Reshaping a nanobody against a Tersicoccus PRC-barrel protein

A helical tyrosine stands out in the binding site on the target, a PRC-barrel domain-containing protein from Tersicoccus, because it offers a binder its ring, its hydroxyl and its backbone. Around it lie hydrophobic side chains, acidic residues and stretches of loop. Every effect described here is drawn from computer-predicted structures assessed at the interface, and none is measured.

The target sequence is: MSPDIRIDSLLGRTVLDEAGEKVGKIGQVYLDNENGAPTWVTVKTRGKHAFVPIGLLGHTDDGATVPFSAEVLKDSPEVDVAKDLNRGREDVLYRYYGVTREQADQRASEAGHRYVRPGADDGDSLR

The starting nanobody is: QVQLVESGGALVQPGGSLRLSCAASGFTGRSWVMRWYRQAPGKEREWVAGMLVAIGLTSYEDSVKGRFTISRDDARNTVYLQMNSLKPEDTAVYYCNVHNRKRYWGQGTQVTVSS

Structure prediction before any mutation:
């Protein structure tokens, strides 16, 4: 069984591309309002906050990983982190990454890593 | 050095099938996002389907869901779009787009669905 990942441990975690090169750090973790499951992260890069479905993250001893190049992350559609991520913006991002919401959500819940909240679900601390 | 070549576009009757290919050369690794777009005369280019190549996930525009299937041949570094139950509104130039270190576009292949 793969180790559990504490959601709060994601904040500030280094994100690596497939070649192991640093592409940024996790800035925010978004949670589903109904079930509290993590859905998206933002990755801070130079001059940009890029949104990535949490189901696409991998995890290693060196940090989180994405299954695409740094340029794919950097060129992702712009979303204002000061505003809520709505369904329309999510759909654009899913299309951009070549996945569906259902696939990303399934991977987030059934990946080799389980995401756990610190000390039971305290609600959506990021919203 | 990086090239995308679409092929397989043809004239077909409504209800027919066609398979498009996007052969990608000069790419290394599996860190690409692959997308199919299409553009009908007088319309804007629209997204049709996508694939996150490294992990094999696929997605489709609602109007083609259940009729179109994207697949991959790793040995040939080629992505396919299988189009079934074709309709006149599927008539368009189809483009593949690959995104890794840069965004790359093929030249397009014409699909015409007409009786």
């Amino acid at each position: 069984m793969s180790p559990d990942i504490r959601i709060d441990s994601l904040l500030g975690r280094t994100v690596l591309d497939e070649a192991g090169e640093k592409v940024g750090k996790i800035g925010q973790v978004y949670l589903d309002n109904e079930n509290g499951a993590p859905t998206w992260v933002t990755v801070k890069t130079r001059g940009k906050h890029a949104f990535v479905p949490i189901g696409l993250l991998g995890h290693t001893d060196d940090g989180a990983t994405v299954p695409f190049s740094a340029e794919v992350l950097k060129d992702s559609p712009e979303v204002d982190v000061a505003k809520d991520l709505n369904r329309g913006r999510e759909d654009v991002l899913y299309r951009y990454y070549g996945v569906t919401r259902e696939q990303a959500d399934q991977r987030a819940s059934e990946a080799g890593h389980r995401y756990v909240r610190p000390g039971a679900d305290d609600g959506d601390s990021l919203r | 050095q990086v090239q995308l070549v679409e092929s397989g576009g043809a004239l077909v009757q409504p209800g027919g099938s066609l398979r498009l290919s996007c052969a990608a050369s000069g790419f290394t690794g599996r860190s690409w996002v692959m997308r199919w777009y299409r553009q009908a005369p007088g319309k804007e280019r629209e997204w049709v389907a996508g694939m996150l190549v490294a992990i094999g996930l696929t997605s489709y525009e609602d109007s083609v869901k259940g009729r179109f299937t994207i697949s991959r041949d790793d040995a040939r570094n080629t992505v396919y779009l299988q189009m079934n139950s074709l309709k006149p509104e599927d008539t368009a130039v189809y483009y593949c787009n690959v995104h890794n270190r840069k965004r790359y576009w093929g030249q397009g292949t014409q699909v015409t669905v007409s009786s």

Numbering is sequential along each chain and follows no antibody scheme. The tyrosine is the target's Y96. All edits are to the binder, and each variant is built on and compared with the template, the best design up to that point.

Once V33I is introduced in CDR1, the binder is predicted to be neither tighter nor weaker. Valine rests against the target's V72 and Y97, whereas isoleucine keeps only Y97, and the binder's H99 loses its hydrogen bond to Y96. The extra methyl group brings no evident benefit, and the template is unchanged.

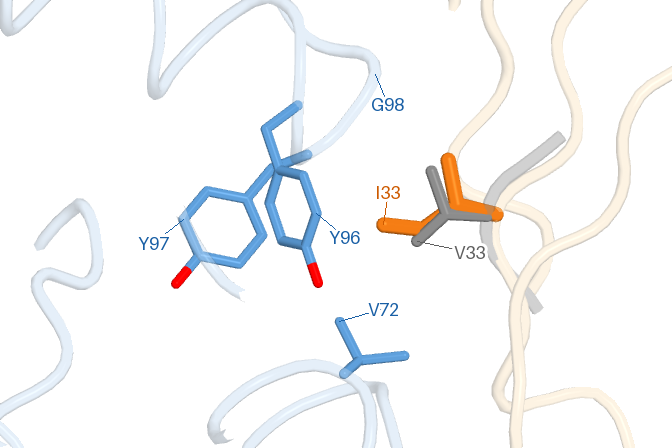
V33I beside the target's V72, Y96 and Y97, with the old side chain gray, the new one orange and target residues blue. Here and below, any dashes link polar atoms that lie close in one sampled model; the description keeps to bonds found in a majority of the models.

With L57Y in CDR2, the binder likely ranks far above the template. Leucine meets the target's V99 and Q103; tyrosine keeps both and extends to L56 and R107. A long aromatic side chain plausibly suits this mixed surface, since its ring can cover aliphatic carbon while its hydroxyl tolerates polar neighbours. This variant becomes the template.

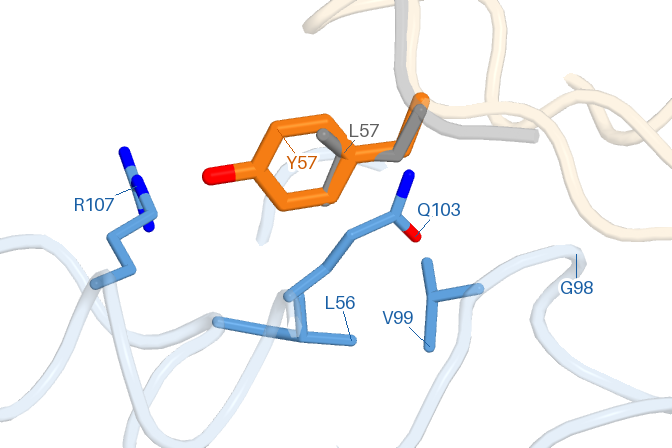
L57Y with the target's L56, V99, Q103 and R107.

Here S31A and Y57L are examined together, and predicted binding is sharply diminished. No reliable complex is obtained. In the template, the CDR1 serine hydrogen-bonds to the target's E18, pairs backbones with S69 and lies against F68. Because Y57L merely restores the starting leucine, which did support a modelled complex, suspicion falls on the loss of the serine hydroxyl. Neither edit is kept.

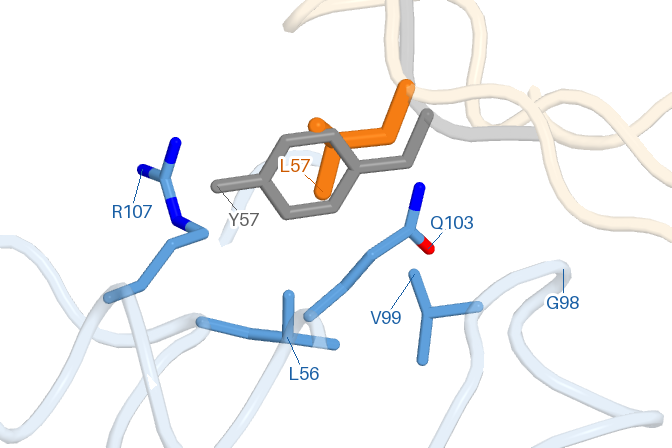
Y57L with the target's L56, V99, Q103 and R107.

Adding R35Y to CDR1 should make binding tighter. Arginine and tyrosine both lie against the target's Y96 and hydrogen-bond to its backbone, while the binder's S31 loses some contact with E18 and its R103 loses a bond to the backbone of D75. The contacts alone do not explain the gain, though a rigid, neutral ring may make the same interactions at less cost than a flexible, charged chain. R35Y joins the template.

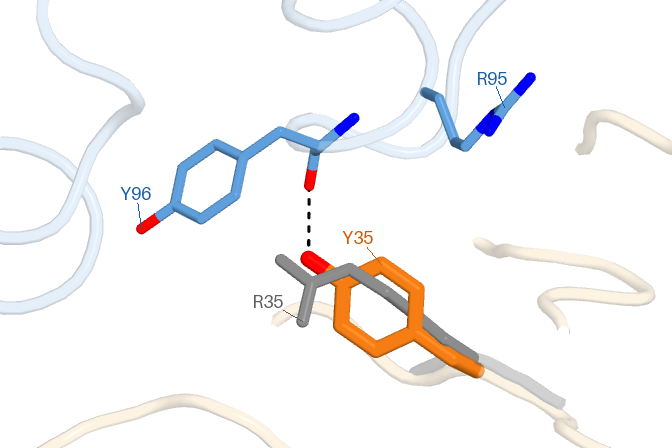
R35Y next to the target's R95 and Y96.

The likely effect of S31K, Y57T and N100R is that binding gets weaker. Lysine still touches the target's E18 and F68 but forfeits the serine's hydrogen bonds, despite having a charge complementary to E18. Threonine gains a bond to the backbone of G98 yet falls short of L56 and R107, and the binder's I55 leaves P67. In CDR3, arginine preserves the backbone bond to the target's S69. The losses at 31 and 57 are both credible causes, and the variant is dropped.

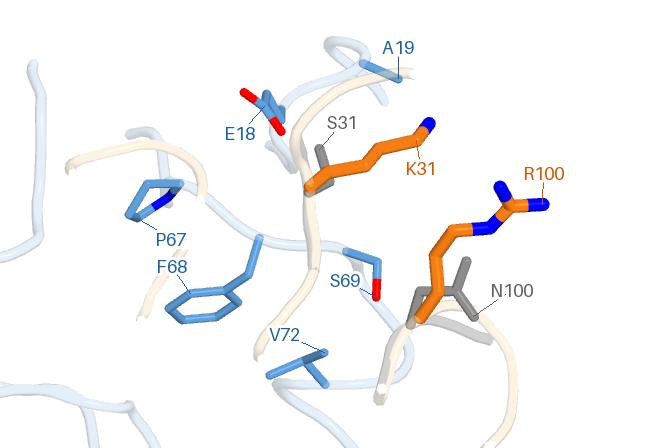
S31K and N100R near the target's E18, F68 and S69.

Relative to the template, M51N, H99F and N100Y greatly weaken the predicted association. Position 51 only grazes the target's G98 with either residue, and position 100 retains its backbone bond to S69. Phenylalanine at 99 adds contact with E71 but cannot reproduce the histidine's hydrogen bonds to the target's D75 and Y96. The binder's S31 also loses its bonds to E18, and Y57 leaves L56. Placing a nonpolar ring against acidic residues may be costly, although H99F is not tested alone. The template stands.

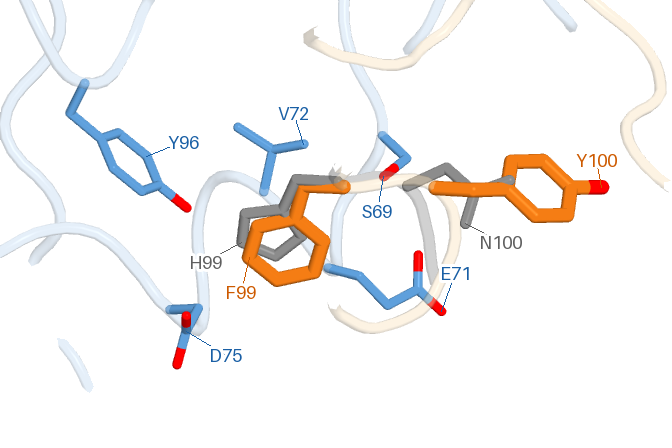
H99F and N100Y with the target's S69, E71, D75 and Y96.

Once R30K and I55F are introduced, modelled binding stays about the same. Lysine, like arginine, only brushes the target's E18 and P67. In CDR2, phenylalanine keeps the isoleucine's contacts with P67 and R107 and adds L56, but the binder's Y57 gives up L56, so the contact may simply change hands. The pair is not adopted.

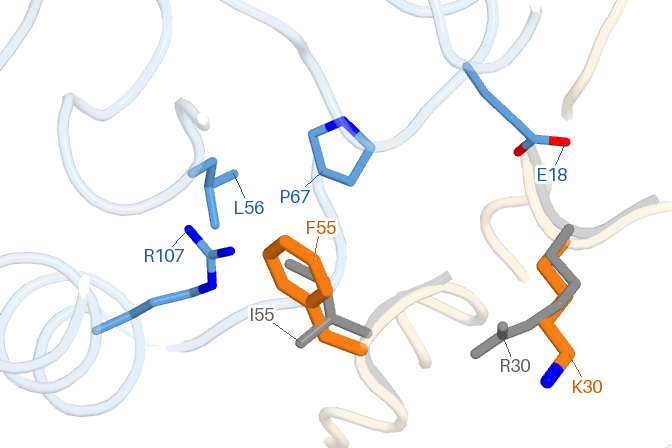
I55F and R30K with the target's E18, L56, P67 and R107.

With S31N, the binder likely ranks far below the template, which is retained. The prediction finds no dependable placement, so the serine's bonds to the target's E18 and S69 have no counterpart to inspect. Asparagine can also hydrogen-bond, so polarity alone appears insufficient. Taken with the alanine and lysine variants, this suggests that the template needs both the small size and the hydroxyl of serine.

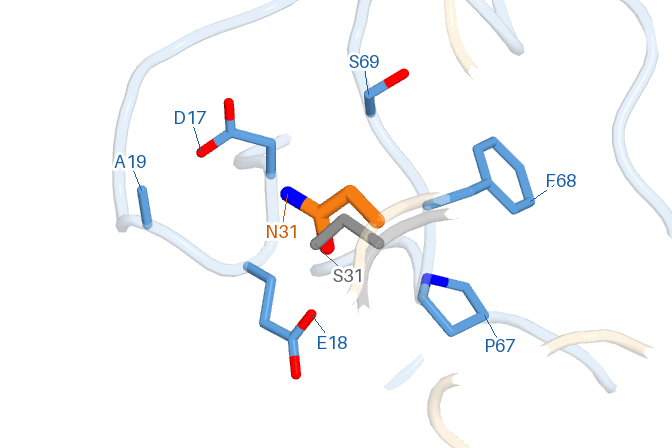
S31N, laid onto the earlier design's pose, near the target's E18, F68 and S69.

Here S59F in CDR2 is examined, and binding is expected to suffer greatly. Serine sits against the target's V99, whereas the phenylalanine variant yields no trustworthy complex and is discarded. A hydrophobic neighbour might seem to invite a ring, but there is probably too little room for one.

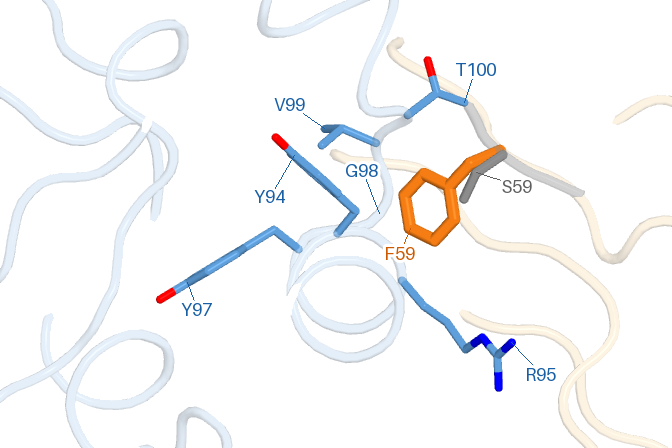
S59F, laid onto the earlier design's pose, near the target's R95, G98 and V99.

Adding T58I to CDR2 should make binding weaker. Both residues hydrogen-bond to the target's Q103 through their backbone, so the contacts leave the decline unexplained. Threonine may be better suited to solvent or to the local conformation, and it stays in the template.

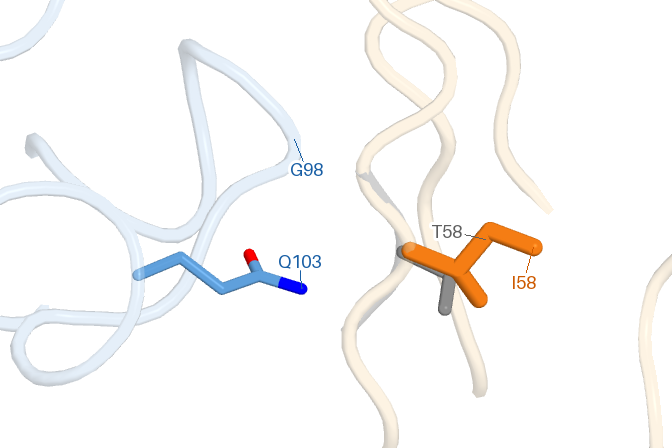
T58I beside the target's G98 and Q103.

The likely effect of I55F with R101K is that binding gets stronger. Phenylalanine again adds the target's L56 to P67 and R107, while the binder's Y57 withdraws from L56 and R107. In CDR3, lysine touches the target's E71 more lightly than arginine does. Since I55F gives no net gain alongside R30K, the partner edit seems to matter, but the contacts do not show how. Both edits enter the template.

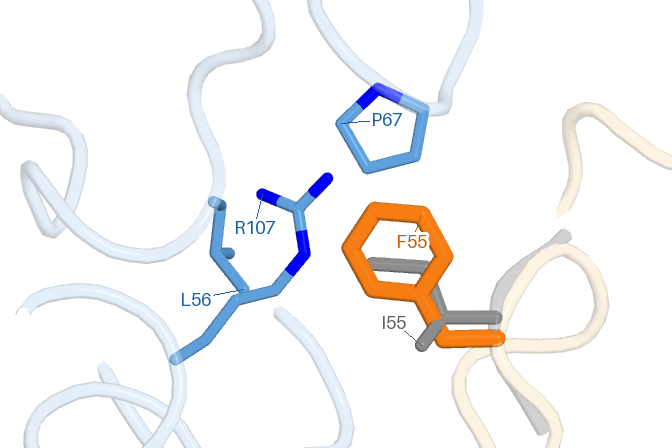
I55F with the target's L56, P67 and R107.

Relative to the template, W32N, V33I and K102G strengthen the predicted association. The CDR1 tryptophan has no stable contact, whereas asparagine hydrogen-bonds to the target's E18 and to both the side chain and backbone of S69, and nestles against F68 and V72. It largely takes over from the binder's S31, which gives up its side-chain bond to E18 and contacts with F68 and S69. Isoleucine adds V72 to the valine's Y97 contact. In CDR3, glycine skims E71 and D75 where lysine has no lasting contact, and the binder's H99 gains E71. The asparagine's network is an attractive explanation, though it is not isolated, and all three edits are carried forward.

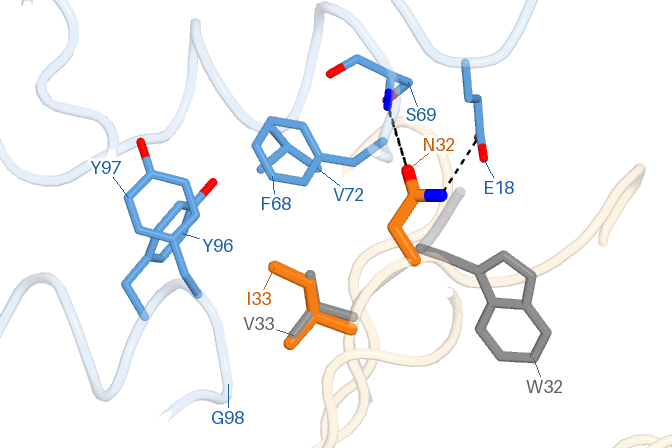
V33I and W32N with the target's E18, F68, S69, V72 and Y97.

Once I33F is introduced, the binder is predicted to become weaker. The ring adds the target's F68 and Y96 to the isoleucine's V72 and Y97, and the binder's L52 gains contact with G98, but N32 loses its hydrogen bond to E18. As valine and isoleucine are both tolerated, the larger ring may disturb the neighbouring polar network. The template keeps isoleucine.

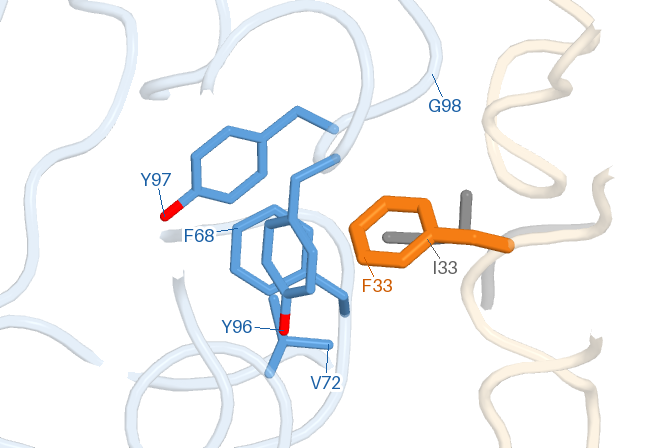
I33F among the target's F68, V72, Y96 and Y97.

With G50Y and Y57F in CDR2, the binder likely ranks far below the template. No credible complex emerges. Glycine lies just within reach of the target's G98, where a tyrosine could well collide, while Y57F removes the hydroxyl from a ring that meets V99, Q103 and R107. Crowding seems the likelier cause, but the edits cannot be separated and neither is kept.

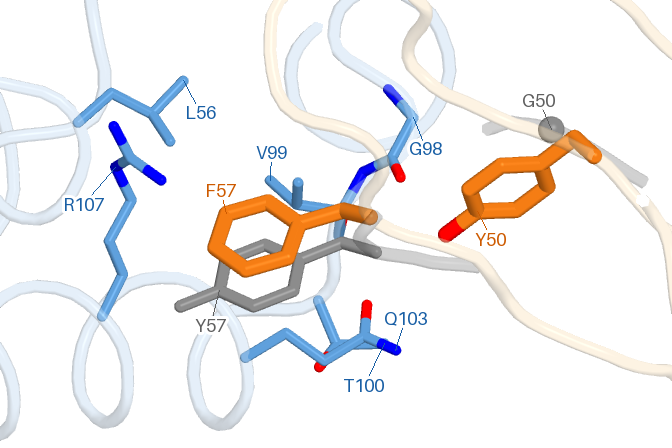
Y57F and G50Y near the target's G98, V99, Q103 and R107.

Here I33R, Y35G and F55P are examined, and predicted binding is severely diminished. The binder cannot be placed with confidence. Arginine brings a charge to the position facing the target's V72 and Y97, glycine removes the ring and hydroxyl that engage Y96, and proline replaces the ring spanning L56, P67 and R107. Any of these could be responsible, and the template remains.

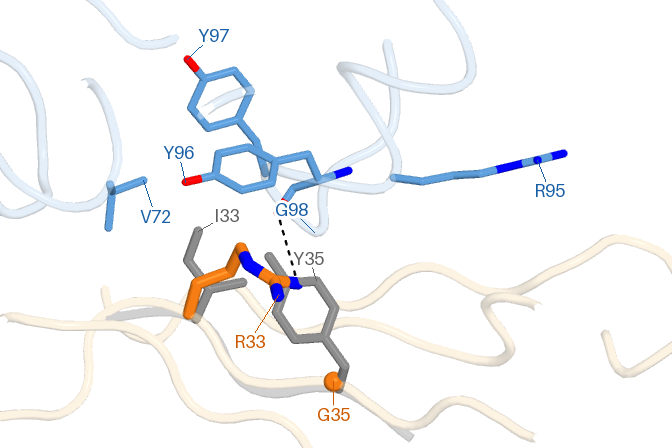
I33R and Y35G near the target's V72, Y96 and Y97.

Adding N32V, L52T and F55Y should make binding much weaker. Valine loses the asparagine's whole network and only grazes the target's P67. In CDR2, threonine trades the leucine's contacts with L56 and V99 for P67 and F68, and bonds to the backbone of Y97 and G98. Tyrosine keeps the phenylalanine's contacts and adds hydrogen bonds to R107 and the backbone of L56. Elsewhere the binder's S31 and I33 gain aromatic neighbours, while H99 leaves E71. The new interactions apparently fail to offset the losses, perhaps chiefly those at 32 and 52, and the variant is set aside.

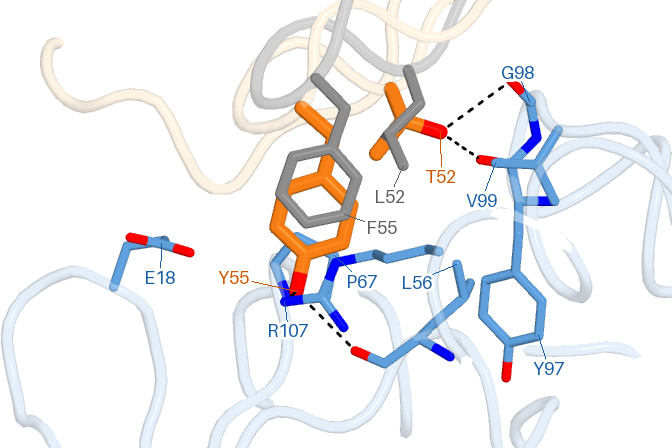
L52T and F55Y with the target's L56, P67, Y97, G98 and R107.

The best design therefore carries W32N, V33I, R35Y, I55F, L57Y, R101K and K102G. It has a confidently modelled interface and is predicted to bind far better than the starting nanobody.

Its sequence is: QVQLVESGGALVQPGGSLRLSCAASGFTGRSNIMYWYRQAPGKEREWVAGMLVAFGYTSYEDSVKGRFTISRDDARNTVYLQMNSLKPEDTAVYYCNVHNKGRYWGQGTQVTVSS

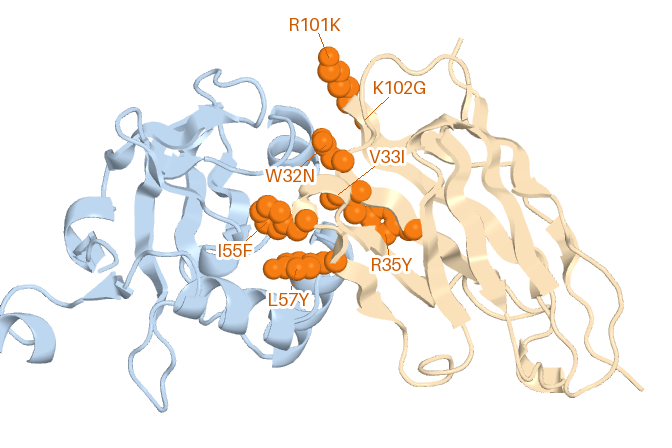
The final complex, with the target pale blue, the binder pale orange and side chains that differ from the start as orange spheres.

The predictions favor a binder with polar residues at the target's acidic positions and fitted hydrophobic ones elsewhere. The target's E18 and S69 are best served by a compact hydrogen-bonding side chain, first S31 and later N32, with the binder's R30 forming a salt bridge to E18 in the final model. The target's Y96 favors tyrosine at 35, V72 and Y97 favor a branched aliphatic residue at 33, and D75 is matched by histidine at 99. The surface formed by the target's L56, P67, V99, Q103 and R107 accommodates the binder's L52, F55 and Y57, with tyrosine at 57 giving the clearest single gain, while T58 binds Q103 through its backbone.

The models argue against aromatic bulk at binder positions 33 and 59, and probably at 50, and against isoleucine at 58. They also discourage removing the hydrogen-bonding groups that face the target's E18, S69 and D75 unless a neighbour takes over, even when the replacement makes new contacts elsewhere.